# Reading the interface between a minibinder and a DUF1885 protein

The target is a DUF1885 family protein from Bacillales, or possibly one domain of it. Its binding site is largely helical, with contributions from loops and strands, and mixes aromatic and other nonpolar side chains with charged ones.

The target sequence is: MSSSAYIKLVKTSSQETITIQEVKDLLEYYKAITAKTGDQVDWGYSKAAFPYEIKEYTQGDGKRLWLQSLDDRYNTILIGVGTETIQDADSTERIQSYIQLTLPENAAMGDKSKANEFCKFLAKKLQAELQLFNGRIMYFNGRK

The starting binder, 80 residues long, is: SDDEILDKTSDIVSFLMARVFHLEKLPKKDPKIRIQRRILIKILEAIYKFLNNFDPNDPDVIELKEYSTYAINILKKLLQ

The binder meets the site with helices 1 and 3. Helix 1 runs from the target's R136 and K120 toward its W43 and R73, while helix 3 passes the target's N134, M109 and R73. All structures and binding outcomes here come from a structure prediction model, not from measurement. Each variant makes one replacement in the template, meaning the best design so far, and is compared with it.

## The target's loops and nearby residues

What does D60S do in binder helix 3? It is predicted to be neutral, and the template stays. The aspartate forms a hydrogen bond with target N134 and a salt bridge with target R136, whereas serine lies against R136 and hydrogen-bonds to it. Elsewhere, binder S10 and D11 engage target K120, and binder D7 meets target M138, which may offset the losses.

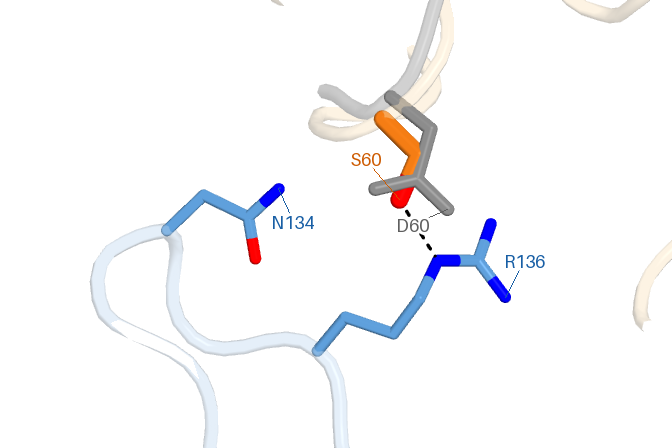
The binder's D60S replacement is shown with the old side chain in gray, the new one in orange, and target N134 and R136 in blue. In every panel, a dashed line is a polar contact in that particular model; the text goes by what most predictions agree on, which may be fewer bonds.

Does the larger ring of H22W matter in helix 1? The modelled interface is about as good as before, so histidine is retained. Both rings rest against target W43, and tryptophan adds a hydrogen bond to that residue's backbone. An extra contact in a model need not make a better design.

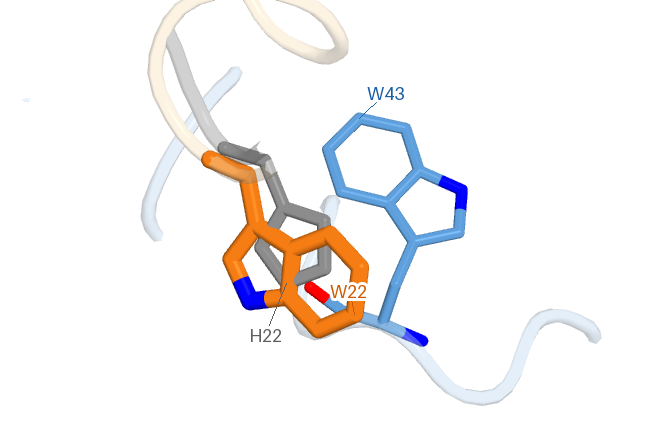
Binder replacement H22W is shown beside target W43.

How does Y70L fare in helix 3? It is expected to hurt. Leucine still touches target M109, but it has no hydroxyl to keep tyrosine's hydrogen bond with target R73. Binder E66 also leaves M109, and binder E63 rearranges its contacts. The missing link to R73 is a plausible cause of the decline.

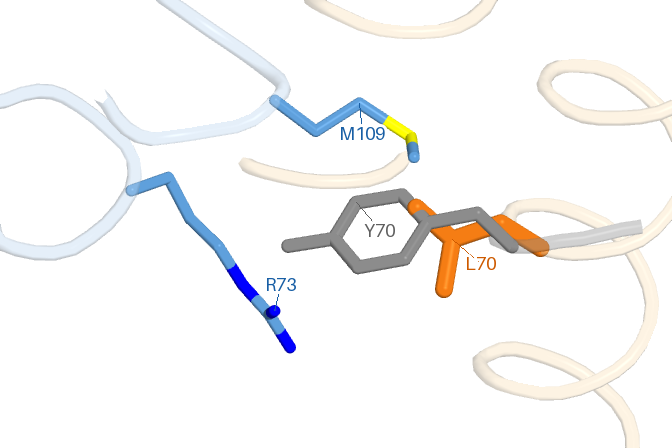
Binder replacement Y70L appears with target R73 and M109.

What follows from P59L, earlier in the same helix? This variant is predicted to be neutral and is not kept. Proline and leucine both sit against target N134, a polar loop residue that probably offers little to a larger hydrocarbon side chain.

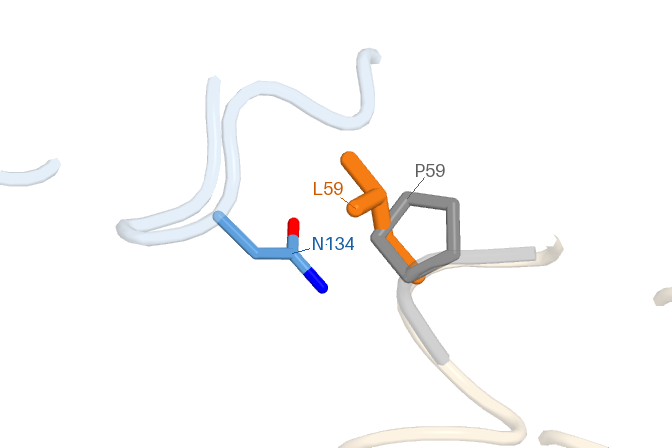
Binder replacement P59L is drawn next to target N134.

## Around the target's W43 and Y45

What happens when R19N puts a short, uncharged side chain in helix 1? The variant is less likely to bind, by the model. Both residues touch target W43, so the contacts do not explain the result. In general, arginine can lie favorably across an aromatic ring and suits a helix better than asparagine, and either property could matter here.

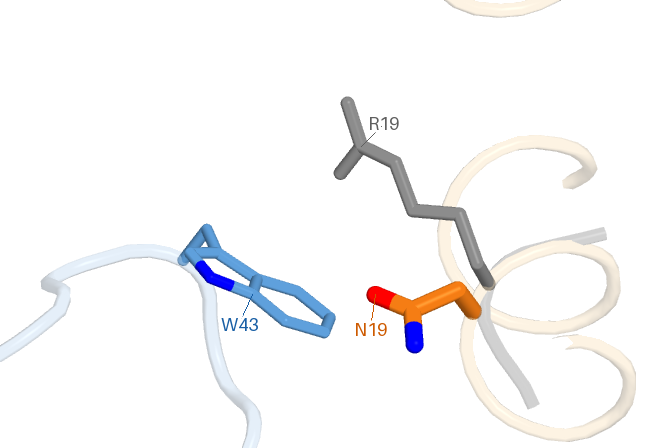
Binder replacement R19N is shown with target W43.

And what about A18M, one position earlier? It is predicted to improve binding, and this variant becomes the template. Alanine only grazes target W43, Y45, A48 and Y74, while the long, flexible methionine settles against Y45 and A48. Binder F21 also gains contact with target G110, and binder E63 hydrogen-bonds to target N116.

In exchange, binder D3, D7 and S14 lose their polar links to target R136, K120 and E117, respectively. Filling the largely nonpolar space beside position 18 appears to be worth that price.

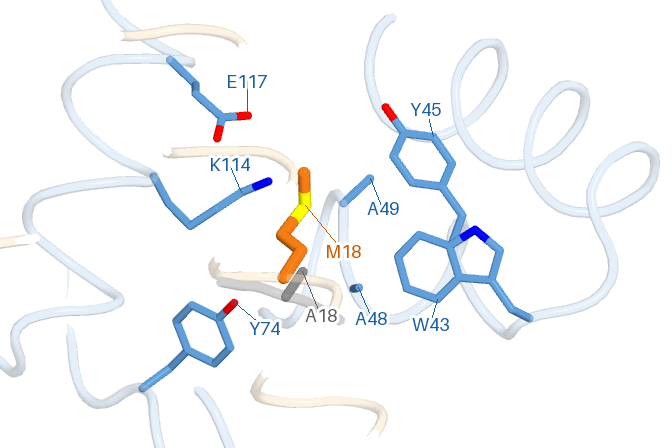
Binder replacement A18M is shown among target residues including W43, Y45, A48 and Y74.

## From the target's M109 to its flanking arginines

What is the effect of removing a hydroxyl from helix 3 with Y67F? The modelled interface improves, and the template now carries both A18M and Y67F. Tyrosine contacts target M109 and K112 and hydrogen-bonds to target N116. Phenylalanine gives up that bond, keeps the other contacts and adds target S113.

Salt bridges also form between binder E63 and target K112, and between binder D7 and target K120. The plain ring may sit more comfortably on this target helix, allowing the surrounding charges to pair.

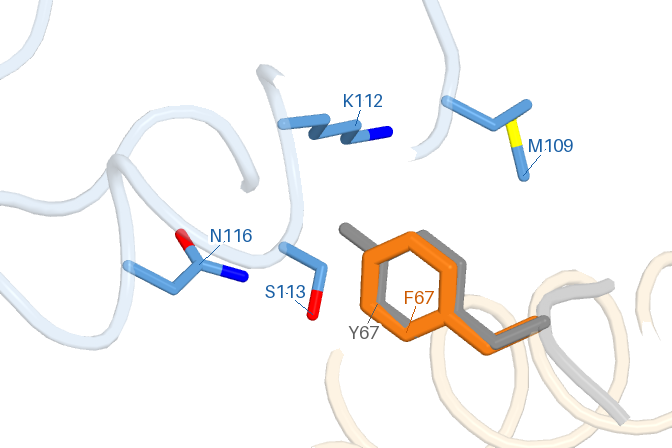
Binder replacement Y67F appears with target M109, K112, S113 and N116.

How does the design respond to E24L in helix 1? This replacement is predicted to be strongly deleterious. Glutamate forms a salt bridge with target R73, whereas leucine can only lean against it. Binder I74 also loses contact with R73, and the bridge from binder D7 to target K120 disappears. The arginine seems to need an opposite charge here.

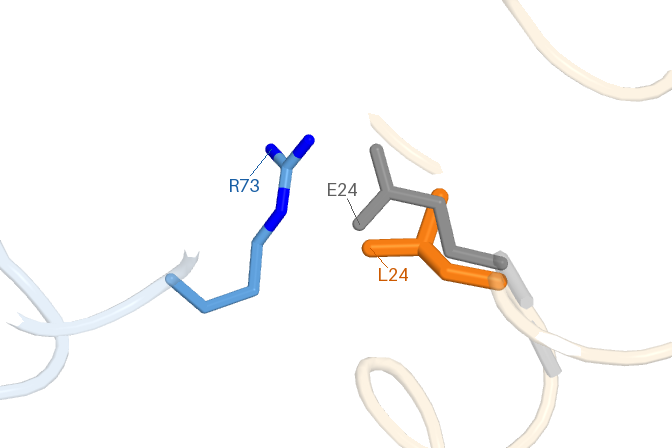
Binder replacement E24L is drawn beside target R73.

What does D60S do on the present template? It is again predicted to be neutral, and aspartate stays. Serine once more trades the hydrogen bond to target N134 and the salt bridge to target R136 for a hydrogen bond to R136. Target K120 gains binder D11 as a partner and loses binder S10. On both templates, the charge at position 60 looks dispensable.

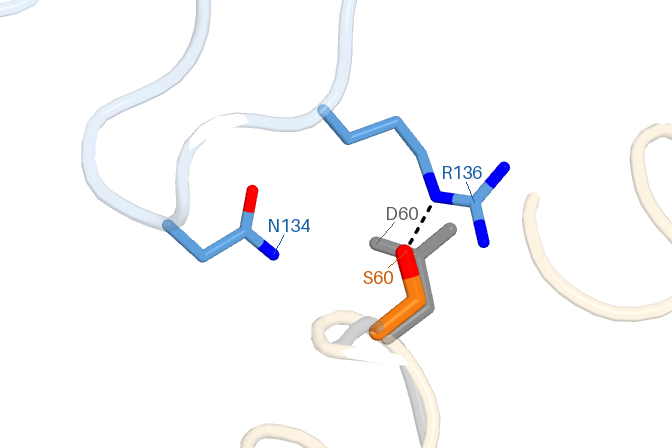
Binder replacement D60S is shown with target N134 and R136.

What comes of M17H in helix 1? It is expected to hurt a great deal. Methionine lies against target S113, which histidine scarcely reaches. The losses extend across both helices: binder F15 leaves target Y45, binder E66 loses its salt bridge to target K112, and binder Y70 loses its hydrogen bond to target R73. A rigid, polar ring may be unable to seat the binder as a flexible, nonpolar chain does.

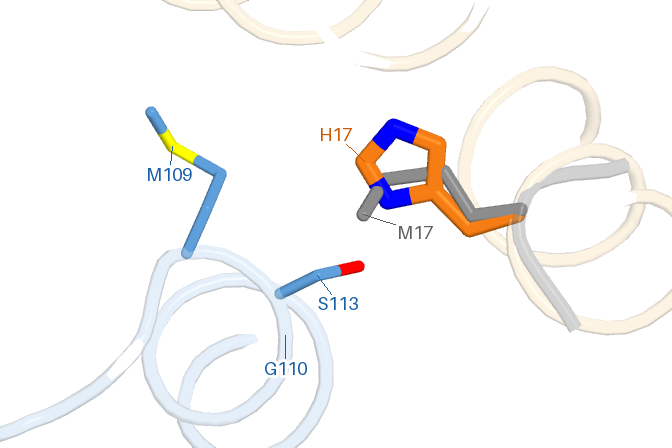
Binder replacement M17H appears with target M109, G110 and S113.

Where does Y70A, in helix 3, leave the design? The variant is far less likely to bind, by the model. Alanine still touches target M109 but, like leucine, cannot hydrogen-bond to target R73. Binder E63 separates from target K112, and binder E66 from M109, although binder M17 gains contact with M109. Together, the replacements at position 70 suggest that tyrosine's hydroxyl and bulk both count, though they are made on different templates.

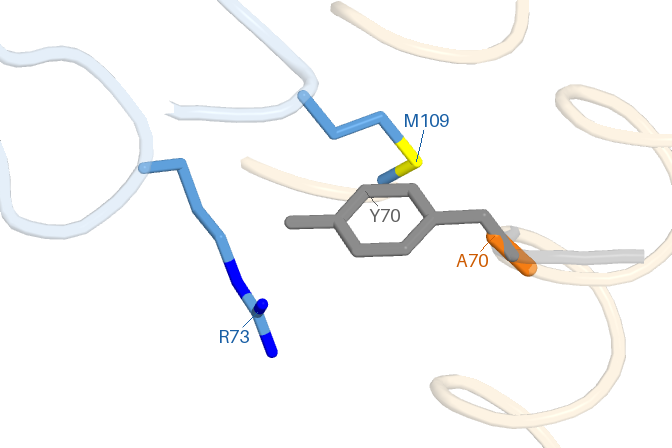
Binder replacement Y70A is drawn with target R73 and M109.

## The target's helical surfaces

What does M18P do to the design? It is predicted to leave binding about the same, and methionine is retained. Proline keeps contact with target A48 but not Y45. Binder F15 and M17 lose target W43 and S113, respectively, while binder D11 gains a salt bridge with target K120.

Proline usually strains a helix, so its tolerance within helix 1 is surprising. Contact with A48, which methionine and proline make and alanine hardly does, may matter more than side-chain length.

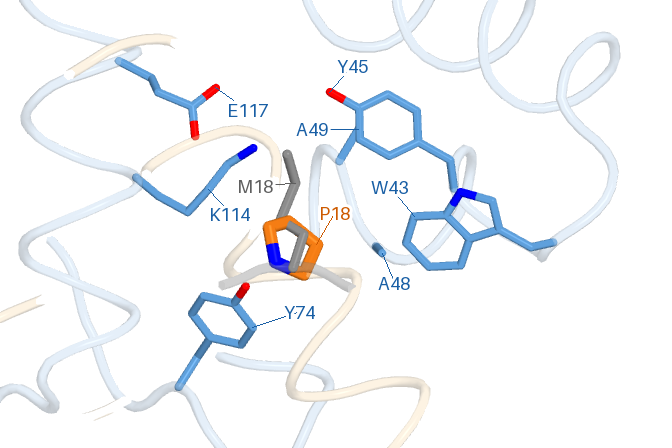
Binder replacement M18P is shown among target residues including W43, Y45, A48 and Y74.

How does E63N play out in helix 3? The modelled interface deteriorates sharply. Glutamate forms a salt bridge with target K112 and hydrogen bonds with target N116 and N134, tying the binder to both a helix and a loop. Asparagine merely brushes N134, and it probably lacks both the reach and the charge to maintain this network.

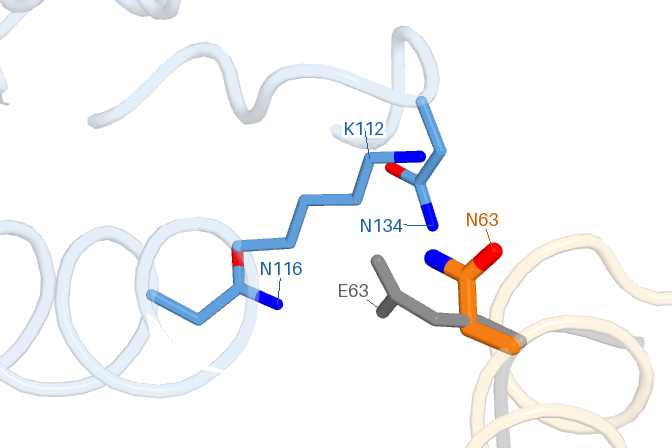
Binder replacement E63N appears with target K112, N116 and N134.

## The target's R73 loop and the neighboring helix

What if I74Y places an aromatic ring late in helix 3? It is predicted to impair binding severely. Both side chains contact target R73, so the local contact does not explain the difference. Farther away, binder D11 comes close to the similarly charged target E117, while binder D7 and M17 lose target K120 and S113. The bulky ring may shift the whole binder, at a cost that new contacts from binder M18 and E24 do not repay.

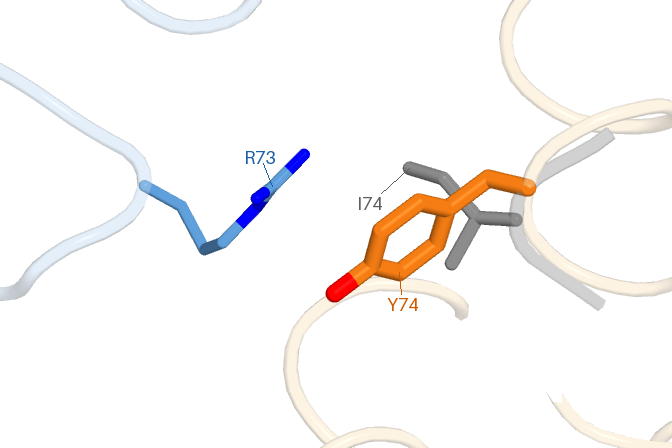
Binder replacement I74Y is drawn beside target R73.

How does tryptophan compare with phenylalanine in F67W? The replacement is predicted to be deleterious. Tryptophan keeps target M109, K112 and S113 and extends to N116, and binder D3 and M17 gain contacts too. However, binder E63 and E66 both lose their salt bridges to target K112. The larger ring probably disturbs the charge pairing around that lysine.

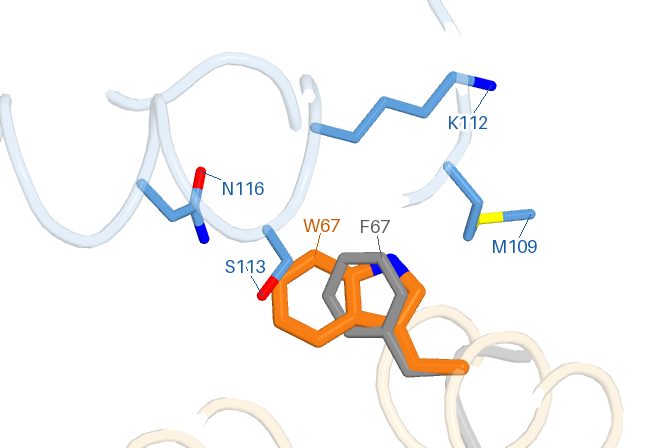
Binder replacement F67W is shown with target M109, K112, S113 and N116.

What does the small, branched side chain of E24V bring to helix 1? It is expected to hurt, though less than leucine does. Valine touches target R73 without replacing the salt bridge, and binder Y70 loses its hydrogen bond to the same arginine. Binder M18 gains contact with target A49, apparently to little effect. Both nonpolar replacements at position 24 point to the value of its negative charge.

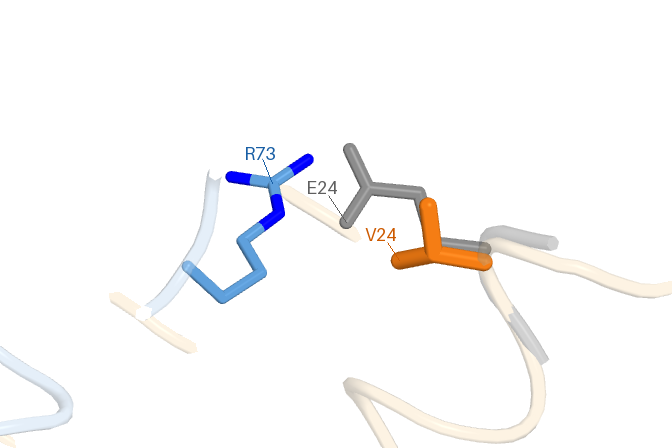
Binder replacement E24V appears next to target R73.

## The interface as a whole

The best design overall carries A18M and Y67F. By the model, it is far more likely to bind than the starting design, and its interface is predicted with confidence.

Its sequence is: SDDEILDKTSDIVSFLMMRVFHLEKLPKKDPKIRIQRRILIKILEAIYKFLNNFDPNDPDVIELKEFSTYAINILKKLLQ

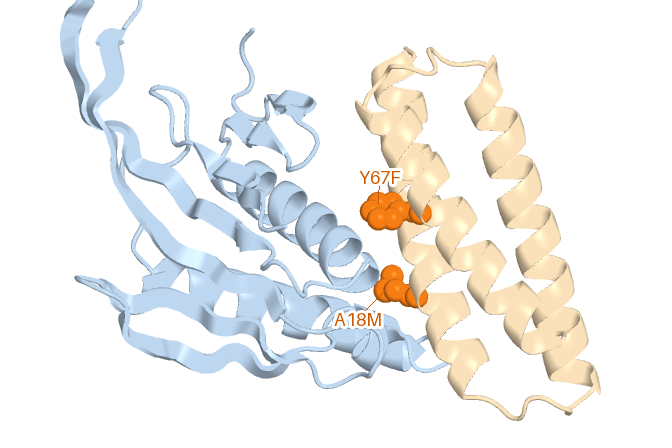
The whole final complex is shown with the target in pale blue, the binder in pale orange, and the side chains changed by A18M and Y67F as orange spheres.

Against this target, the predictions favor a closely fitted nonpolar center. Binder position 18 does best with a side chain that reaches target A48, such as methionine, with proline about equal. Methionine is preferred to histidine at position 17, facing target S113. At position 67, phenylalanine suits target M109, K112 and S113 better than tyrosine or tryptophan.

Around that center, the predictions favor specific polar partners: binder E24 and Y70 for target R73, and binder E63 for target K112, N116 and N134. They also favor keeping binder R19 and I74, while positions 22, 59 and 60 tolerate the replacements tried. The changes they advise against are making position 24 nonpolar, shortening the side chains at 19, 63 or 70, and adding bulk at 67 or 74.